# Nanobody mutations at an acylphosphatase interface

The target is an acylphosphatase from Alphaproteobacteria.

Target sequence: MSETRRVFRITVRGRVQGVGFRAFVAREAGRLALAGWARNCDDGAVEIVAAGPQGALQALVEAARRGPPAGRVDDLRAEETNEAALVERRGDLEF

Starting nanobody, numbered sequentially along the chain: QWQLVESGGGLVQAGGSLRLSCTASGFTLSSYVMGWYRQTAGNEREWVAFIFIDGGTLYADSVKGRFTISRDNAKNTVYLQMNSLKPEDTAVYYCAAYRKGSDDVSWGQGTPVTVSS

Here is the predicted structure of the unmutated complex.
Amino acid sequence: MSETRRVFRITVRGRVQGVGFRAFVAREAGRLALAGWARNCDDGAVEIVAAGPQGALQALVEAARRGPPAGRVDDLRAEETNEAALVERRGDLEF
Amino acid sequence: QWQLVESGGGLVQAGGSLRLSCTASGFTLSSYVMGWYRQTAGNEREWVAFIFIDGGTLYADSVKGRFTISRDNAKNTVYLQMNSLKPEDTAVYYCAAYRKGSDDVSWGQGTPVTVSS
């Protein structure tokens, strides 16, 4: 039995830029064998797009909610999207 | 064709233990991220544990300290040792395999676990 991979867009707000957040996410996503990217947004948020099994995506959301030690997550929104989001890359950190 | 086959489920009293097995055929499971998931009626499957290609592990908060994922490469088998079982652990348990860049996740058929109070 097999299941098509899913794609999540995760937006994280708080003290999340300049605290190693994107590197933390890239490490966790790499362990989880997720494909995608993370970027710093002009409004101070971090945006993550990741593709893989639903459970691995849930595990990434849980990790992102905790964040790295130097950060503070005030809000996290995760929504399912599609493969087109993966090619939206904006020159930030890929994984 | 490659397959994942789970075994080891059954009925157990609260506080008891079970060991689930998942044997792969048609591929080498140490080249994949392997995971255990569980599902109760009417709900999405939820992840329980992962074992990564490098041998590292990750557990859901609800099972940390009680469940252990491991693998035996010679037997092409991944295990879930479940200790201190609770009625809340009652579910169908699924083994899954995937790797980066794959469009699909491969699943086993599931093995039911019932924990009686």

All structures and mutation effects here come from computational modelling and scoring of the interface, not from experiment.

## The CDR2 aromatics and the CDR3 lysine

The first step combines F50K in the binder's CDR2 with G101D in CDR3, and scores far below the starting design, which serves as the baseline. F50 rests against target L32 and A56, whereas G101 has no stable partner. The variant cannot be placed reliably on the target. Putting a charge on a nonpolar patch is a plausible cause, although the loss of glycine's flexibility may also count.

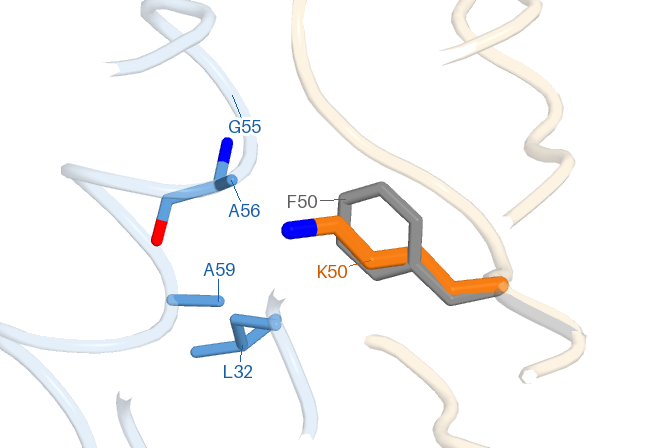
F50K overlaid on the baseline pose, with the old side chain in gray, the new one in orange and target L32, G55, A56 and A59 in blue. The close-ups each come from a single predicted structure, whose polar contacts are dashed; the description keeps to bonds found in a majority of the models.

F52Y, also in CDR2, is inferior to the baseline by the score. The phenylalanine lies against target R31 and L32, and with tyrosine the binding mode becomes uncertain. Only a hydroxyl is added, which suggests that the site has little tolerance for extra length or polarity at the tip of the ring.

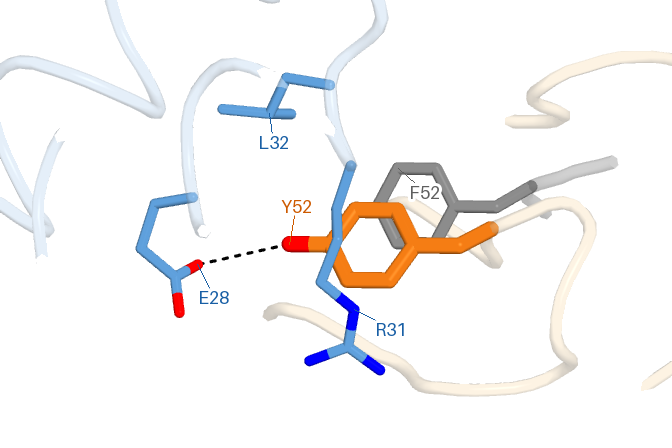
F52Y beside target E28, R31 and L32.

In CDR3, K100Q scores below the baseline. K100 contacts target A33 and A35, probably through the hydrocarbon part of its side chain. Glutamine is shorter and neutral, so either reach or charge could matter, but the variant yields no dependable pose that would distinguish them.

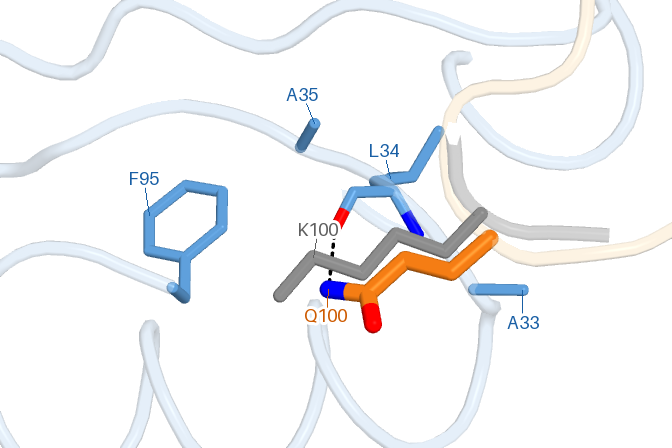
K100Q with target A33, L34, A35 and F95.

K100L falls far below the baseline in score. Leucine might seem a natural partner for the two target alanines that lysine touches, yet no well-defined complex emerges. Hydrophobicity alone apparently does not replace what lysine supplies.

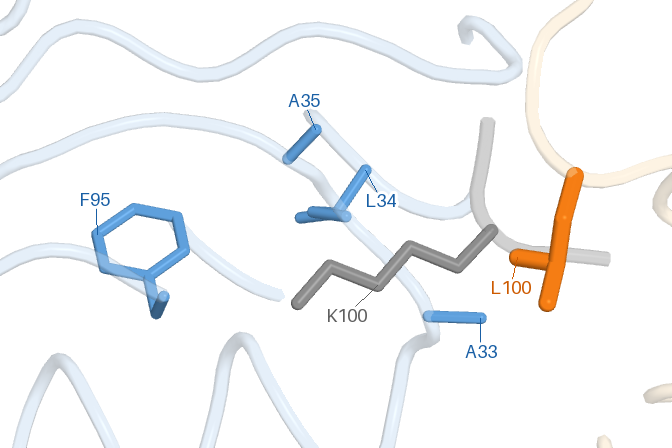
K100L superimposed on the baseline pose, near target A33, L34, A35 and F95.

Pairing L58V in CDR2 with K100A gives a design that is far inferior by the score. L58 only grazes target L32 and A59, while K100 sits against target A33 and A35. Both side chains are shortened, and the new contacts cannot be assigned. The preceding steps cast suspicion on the loss of lysine, but this pair does not separate the two effects.

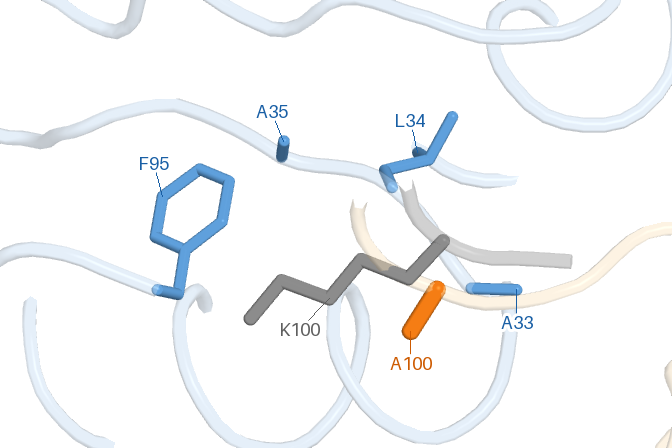
The K100A mutation of the pair, with target A33, L34, A35 and F95.

## Binder positions 98 and 52, around target L32

The CDR3 double mutation Y98L and V105M scores far below the baseline. Y98 hydrogen-bonds to the backbone of target L32 and packs against L32, A33 and P53. Binder V105 also meets target P53 and forms a main-chain hydrogen bond with target E3. The variant's placement is unresolved. Leucine lacks both the ring and the hydroxyl of tyrosine, a likely cost, though the longer methionine may contribute.

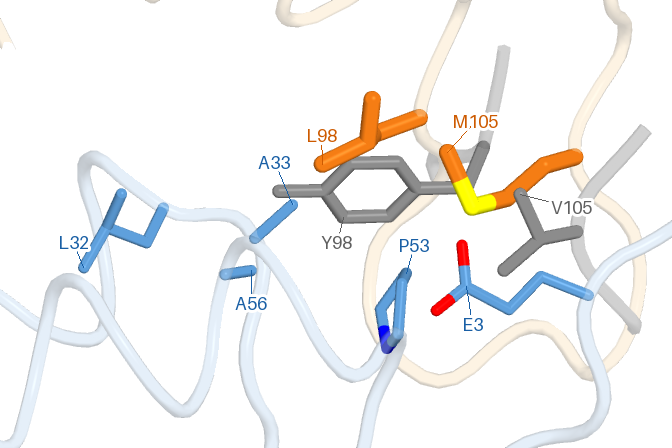
Y98L and V105M among target E3, L32, A33, P53 and A56.

F52D with Y98Q is likewise far inferior by the score. The step removes two aromatic rings that touch target L32, and leaves no trustworthy model of the complex. Aspartate could in principle pair with target R31, and glutamine can donate a hydrogen bond, but these polar groups seem poor substitutes for the nonpolar contact.

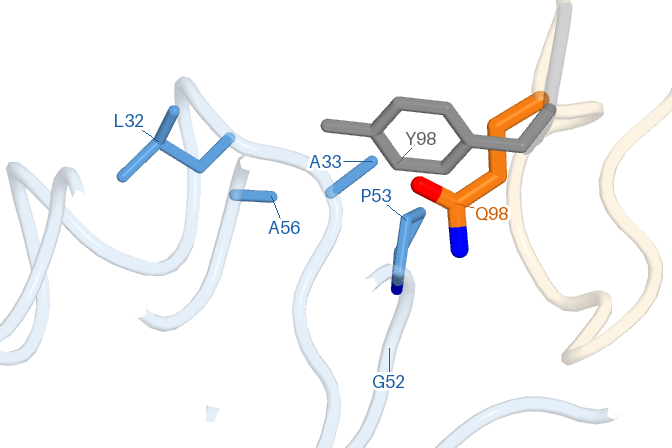
Y98Q laid onto the baseline pose, with target L32, A33, G52, P53 and A56.

F52A alone scores far above the baseline. Where phenylalanine touched target R31 and L32, alanine touches only R31, but its neighbours gain packing: binder W47 with target Q58, binder F50 with target A59, and binder L58 with target L32. Meanwhile, binder V105 and W107 lose hydrogen bonds to the target's N-terminal segment. Removing the ring may let the nanobody settle more closely against the target helices, outweighing those losses. F52A is carried forward as the new baseline.

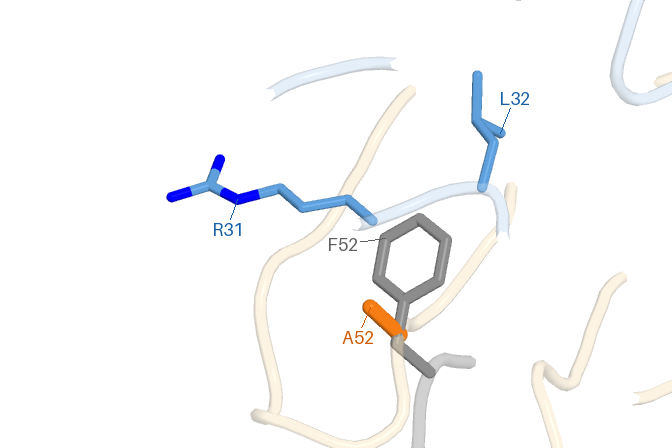
F52A next to target R31 and L32.

## CDR3 position 100 and accompanying sites

On the F52A background, K100A scores far below the baseline. Lysine still lies against target A33 and A35 in that baseline, and cutting it back to a methyl group leaves the binder without a reliable orientation. This step isolates the mutation and shows that it is costly on its own.

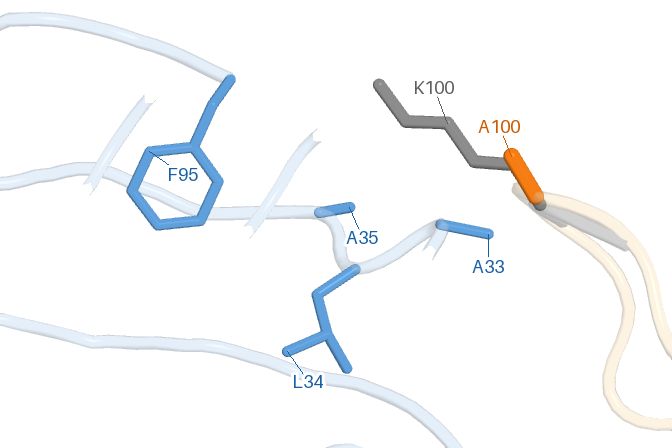
K100A facing target A33, L34, A35 and F95.

By the score, K100I is also far inferior. Isoleucine offers target A33 and A35 more nonpolar surface than alanine does, but no convincing pose results. Its rigid, β-branched shape and lack of charge may both make it a poor stand-in for lysine.

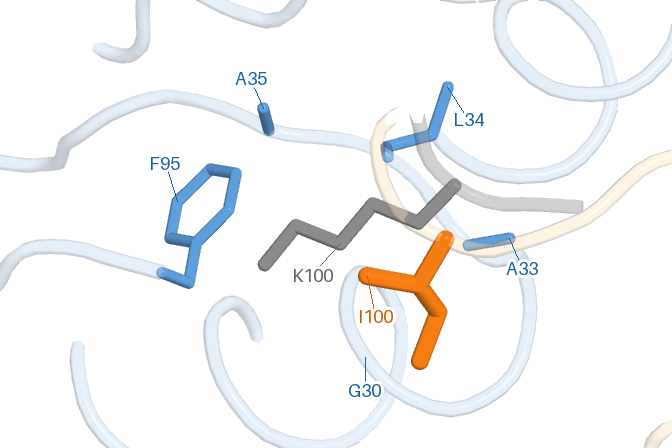
K100I with target G30, A33, L34, A35 and F95.

Combining L58W with K100A puts the score far below the baseline. Beforehand, binder L58 contacts target L32 and binder K100 contacts target A33 and A35; afterwards, the arrangement is too uncertain to read. Because K100A alone causes a large drop, the result says little about tryptophan at position 58.

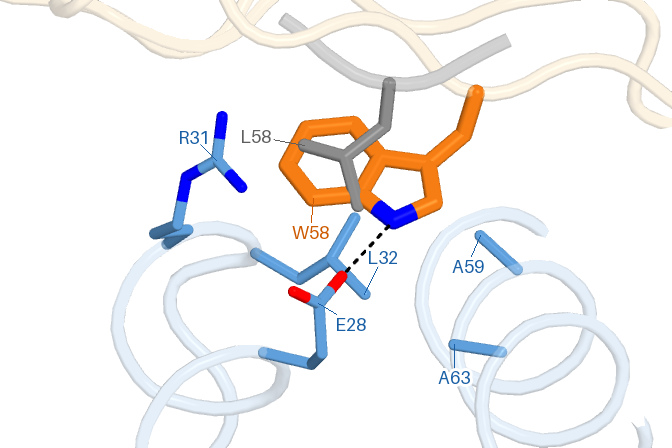
The L58W mutation of the pair, near target E28, R31, L32, A59 and A63.

K100A together with D103Y, both in CDR3, scores below the baseline. A100 keeps only a faint contact with target A33 and none with A35. D103 merely brushes target E3, T4 and R5, whereas Y103 packs against R5, as aromatic rings often do with arginine. The drop is smaller than for K100A alone, suggesting partial compensation by the tyrosine, but neither mutation is retained.

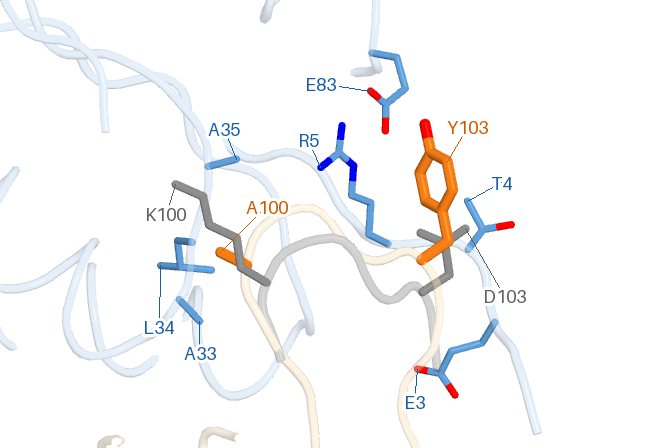
D103Y and K100A with target residues including E3, T4, R5, A33 and A35.

A double methionine step, Y98M and K100M, is far inferior to the baseline by the score. Y98 here covers target L32, A33, P53 and A56 and bonds to the L32 backbone, while binder K100 meets target A33 and A35. No clear binding mode is found for the variant. Methionine is long and flexible, but supplies neither tyrosine's ring and hydroxyl nor lysine's charge, and any of these losses could matter.

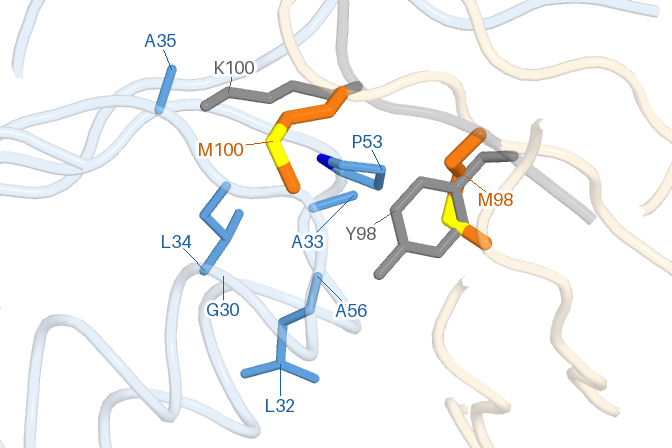
Y98M and K100M against target residues including L32, A33, A35, P53 and A56.

## The CDR2 face and the other loops

A52L scores about level with the baseline. Leucine, like alanine, contacts target R31. In the binder framework, Y37 gains a hydrogen bond to the backbone of target G55 and E44 a salt bridge with target R6. Binder W47 and D61 lose contacts with target E62, and D61 its salt bridge with target R66. These changes may offset one another, so position 52 evidently need not be tiny. Alanine stays in the baseline.

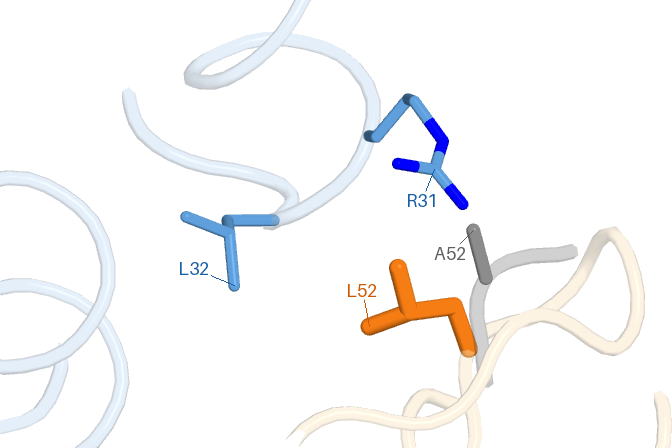
A52L beside target R31 and L32.

With V33T in CDR1 and A52Q in CDR2, the design scores far below the baseline. Binder V33 lies at the fringe of target R31, L32 and A33, and binder A52 touches R31. Both replacements bring polar groups close to a largely nonpolar contact, which may be unfavorable. The variant has no secure pose, and neither mutation can be singled out.

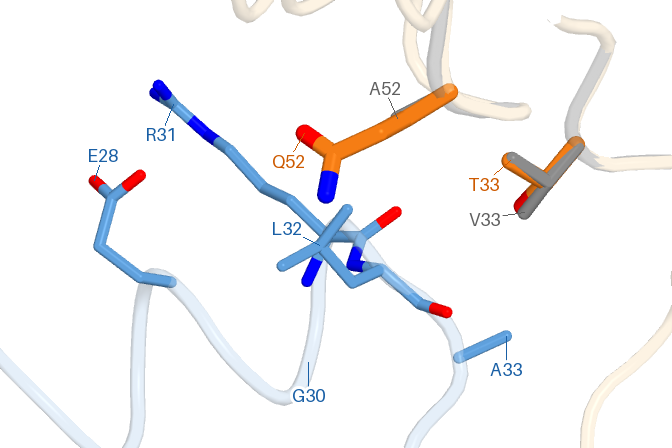
A52Q and V33T overlaid on the baseline pose, with target E28, G30, R31, L32 and A33.

F50I in CDR2 plus R99Q in CDR3 proves far inferior by the score. F50 spans target L32, G55, A56 and A59, while isoleucine reaches only L32 and A56. Binder R99 has a marginal contact with target A33 that glutamine does not maintain. Binder T57 and L58 gain contacts with target R31, without making up the difference. The small target residues appear to suit a broad, flat ring, although an effect of losing the arginine is not excluded.

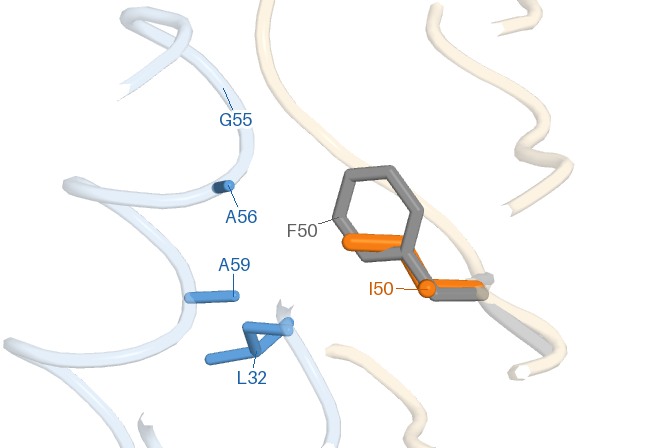
F50I over target L32, G55, A56 and A59.

The CDR3 charge reversal D103R scores below the baseline. In place of aspartate's glancing contacts, arginine makes a main-chain hydrogen bond with target R5 and lies against target E83. Binder E44 and R45 gain salt bridges to target R6 and E3, respectively, and binder V33 gains packing with target A33. However, binder W47 and F50 both lose target A59, and binder D61 loses a hydrogen bond to target E62. Packing on the helix may be worth more than the added peripheral contacts.

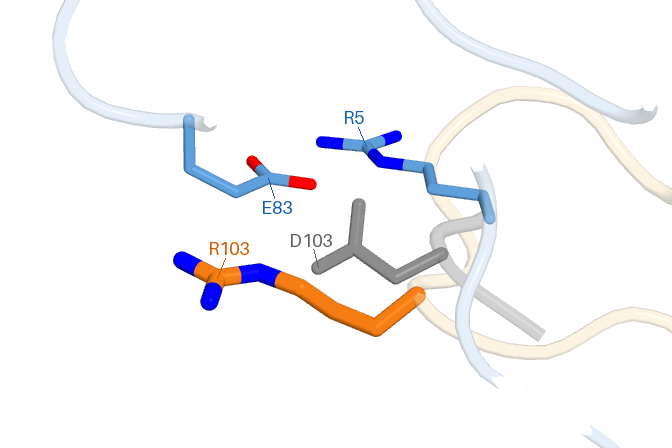
D103R with target R5 and E83, the earlier binder being laid onto the new pose.

G56Y and L58W, made together in CDR2, are far superior to the baseline by the score. G56 has no consistent target contact, but Y56 hydrogen-bonds to target E28 and packs against E28 and R31. W58 keeps leucine's contact with target L32, adds R31 and also hydrogen-bonds to E28. Binder D61 gives up its hydrogen bond to target E62. Each new ring carries a donor, which plausibly suits a helix that presents a carboxylate beside long aliphatic side-chain segments. The gain belongs to the pair, and both mutations enter the baseline.

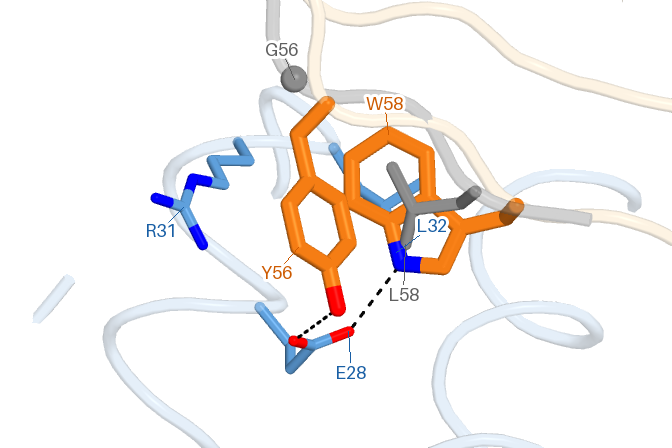
L58W and G56Y alongside target E28, R31 and L32.

Y98F with R99N, in CDR3, scores far below this baseline. F98 still covers target A33, P53 and A56, but loses both the packing with L32 and the hydrogen bond to its backbone. Binder position 99 only skims target A33 as either residue. The missing hydroxyl is therefore the more visible explanation, although R99N could alter the loop's shape or electrostatics.

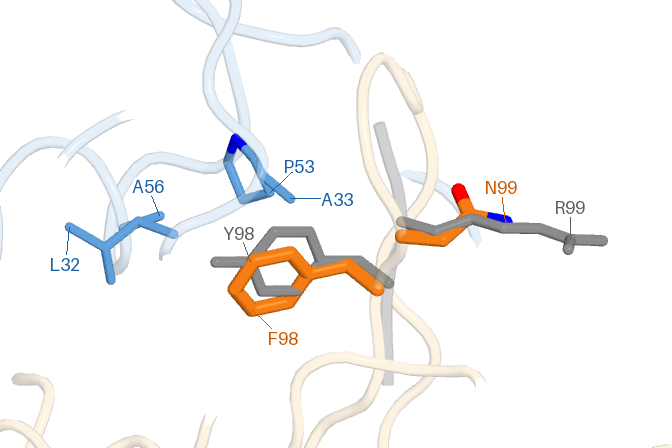
Y98F and R99N with target L32, A33, P53 and A56.

## The interface as a whole

The best design carries F52A, G56Y and L58W. It scores far above the starting nanobody, and its interface is predicted with confidence.

Final sequence: QWQLVESGGGLVQAGGSLRLSCTASGFTLSSYVMGWYRQTAGNEREWVAFIAIDGYTWYADSVKGRFTISRDNAKNTVYLQMNSLKPEDTAVYYCAAYRKGSDDVSWGQGTPVTVSS

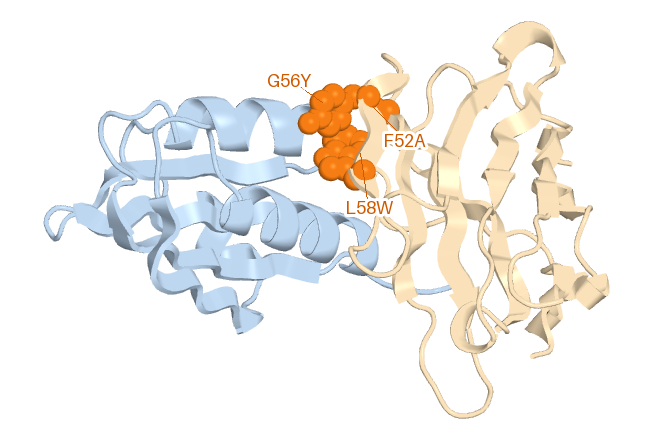
The final complex, with the target in pale blue, the binder in pale orange and the side chains that differ from the start as orange spheres.

The predictions favor a binder that lays aromatic side chains over target L32 and the small helical residues G55, A56 and A59. Binder F50 spans this patch, supported by framework Y37 and W47. Next to it, target E28 and R31 are best served by rings that also donate hydrogen bonds, as the binder pair Y56 and W58 does, while binder D54 forms a salt bridge with R31. At binder position 52, an aliphatic residue such as alanine or leucine is preferred to an aromatic one.

In CDR3, the predictions favor tyrosine at 98, with its ring against target A33, P53 and A56 and a hydrogen bond to the L32 backbone. As with F50, the evidence comes only from paired mutations. Lysine at 100 has more direct support, since every single replacement tried scores lower, although its contacts with two alanines do not fully explain why.

The modelled interface still places binder D61 near target E62 and binder K64 near target R66, like-charge pairs whose cost is untested. For predicted binding, the changes to avoid are replacing K100, removing the ring at 50 or the tyrosine at 98, crowding position 52 with an aromatic, and gaining peripheral salt bridges at the expense of packing on the target helices.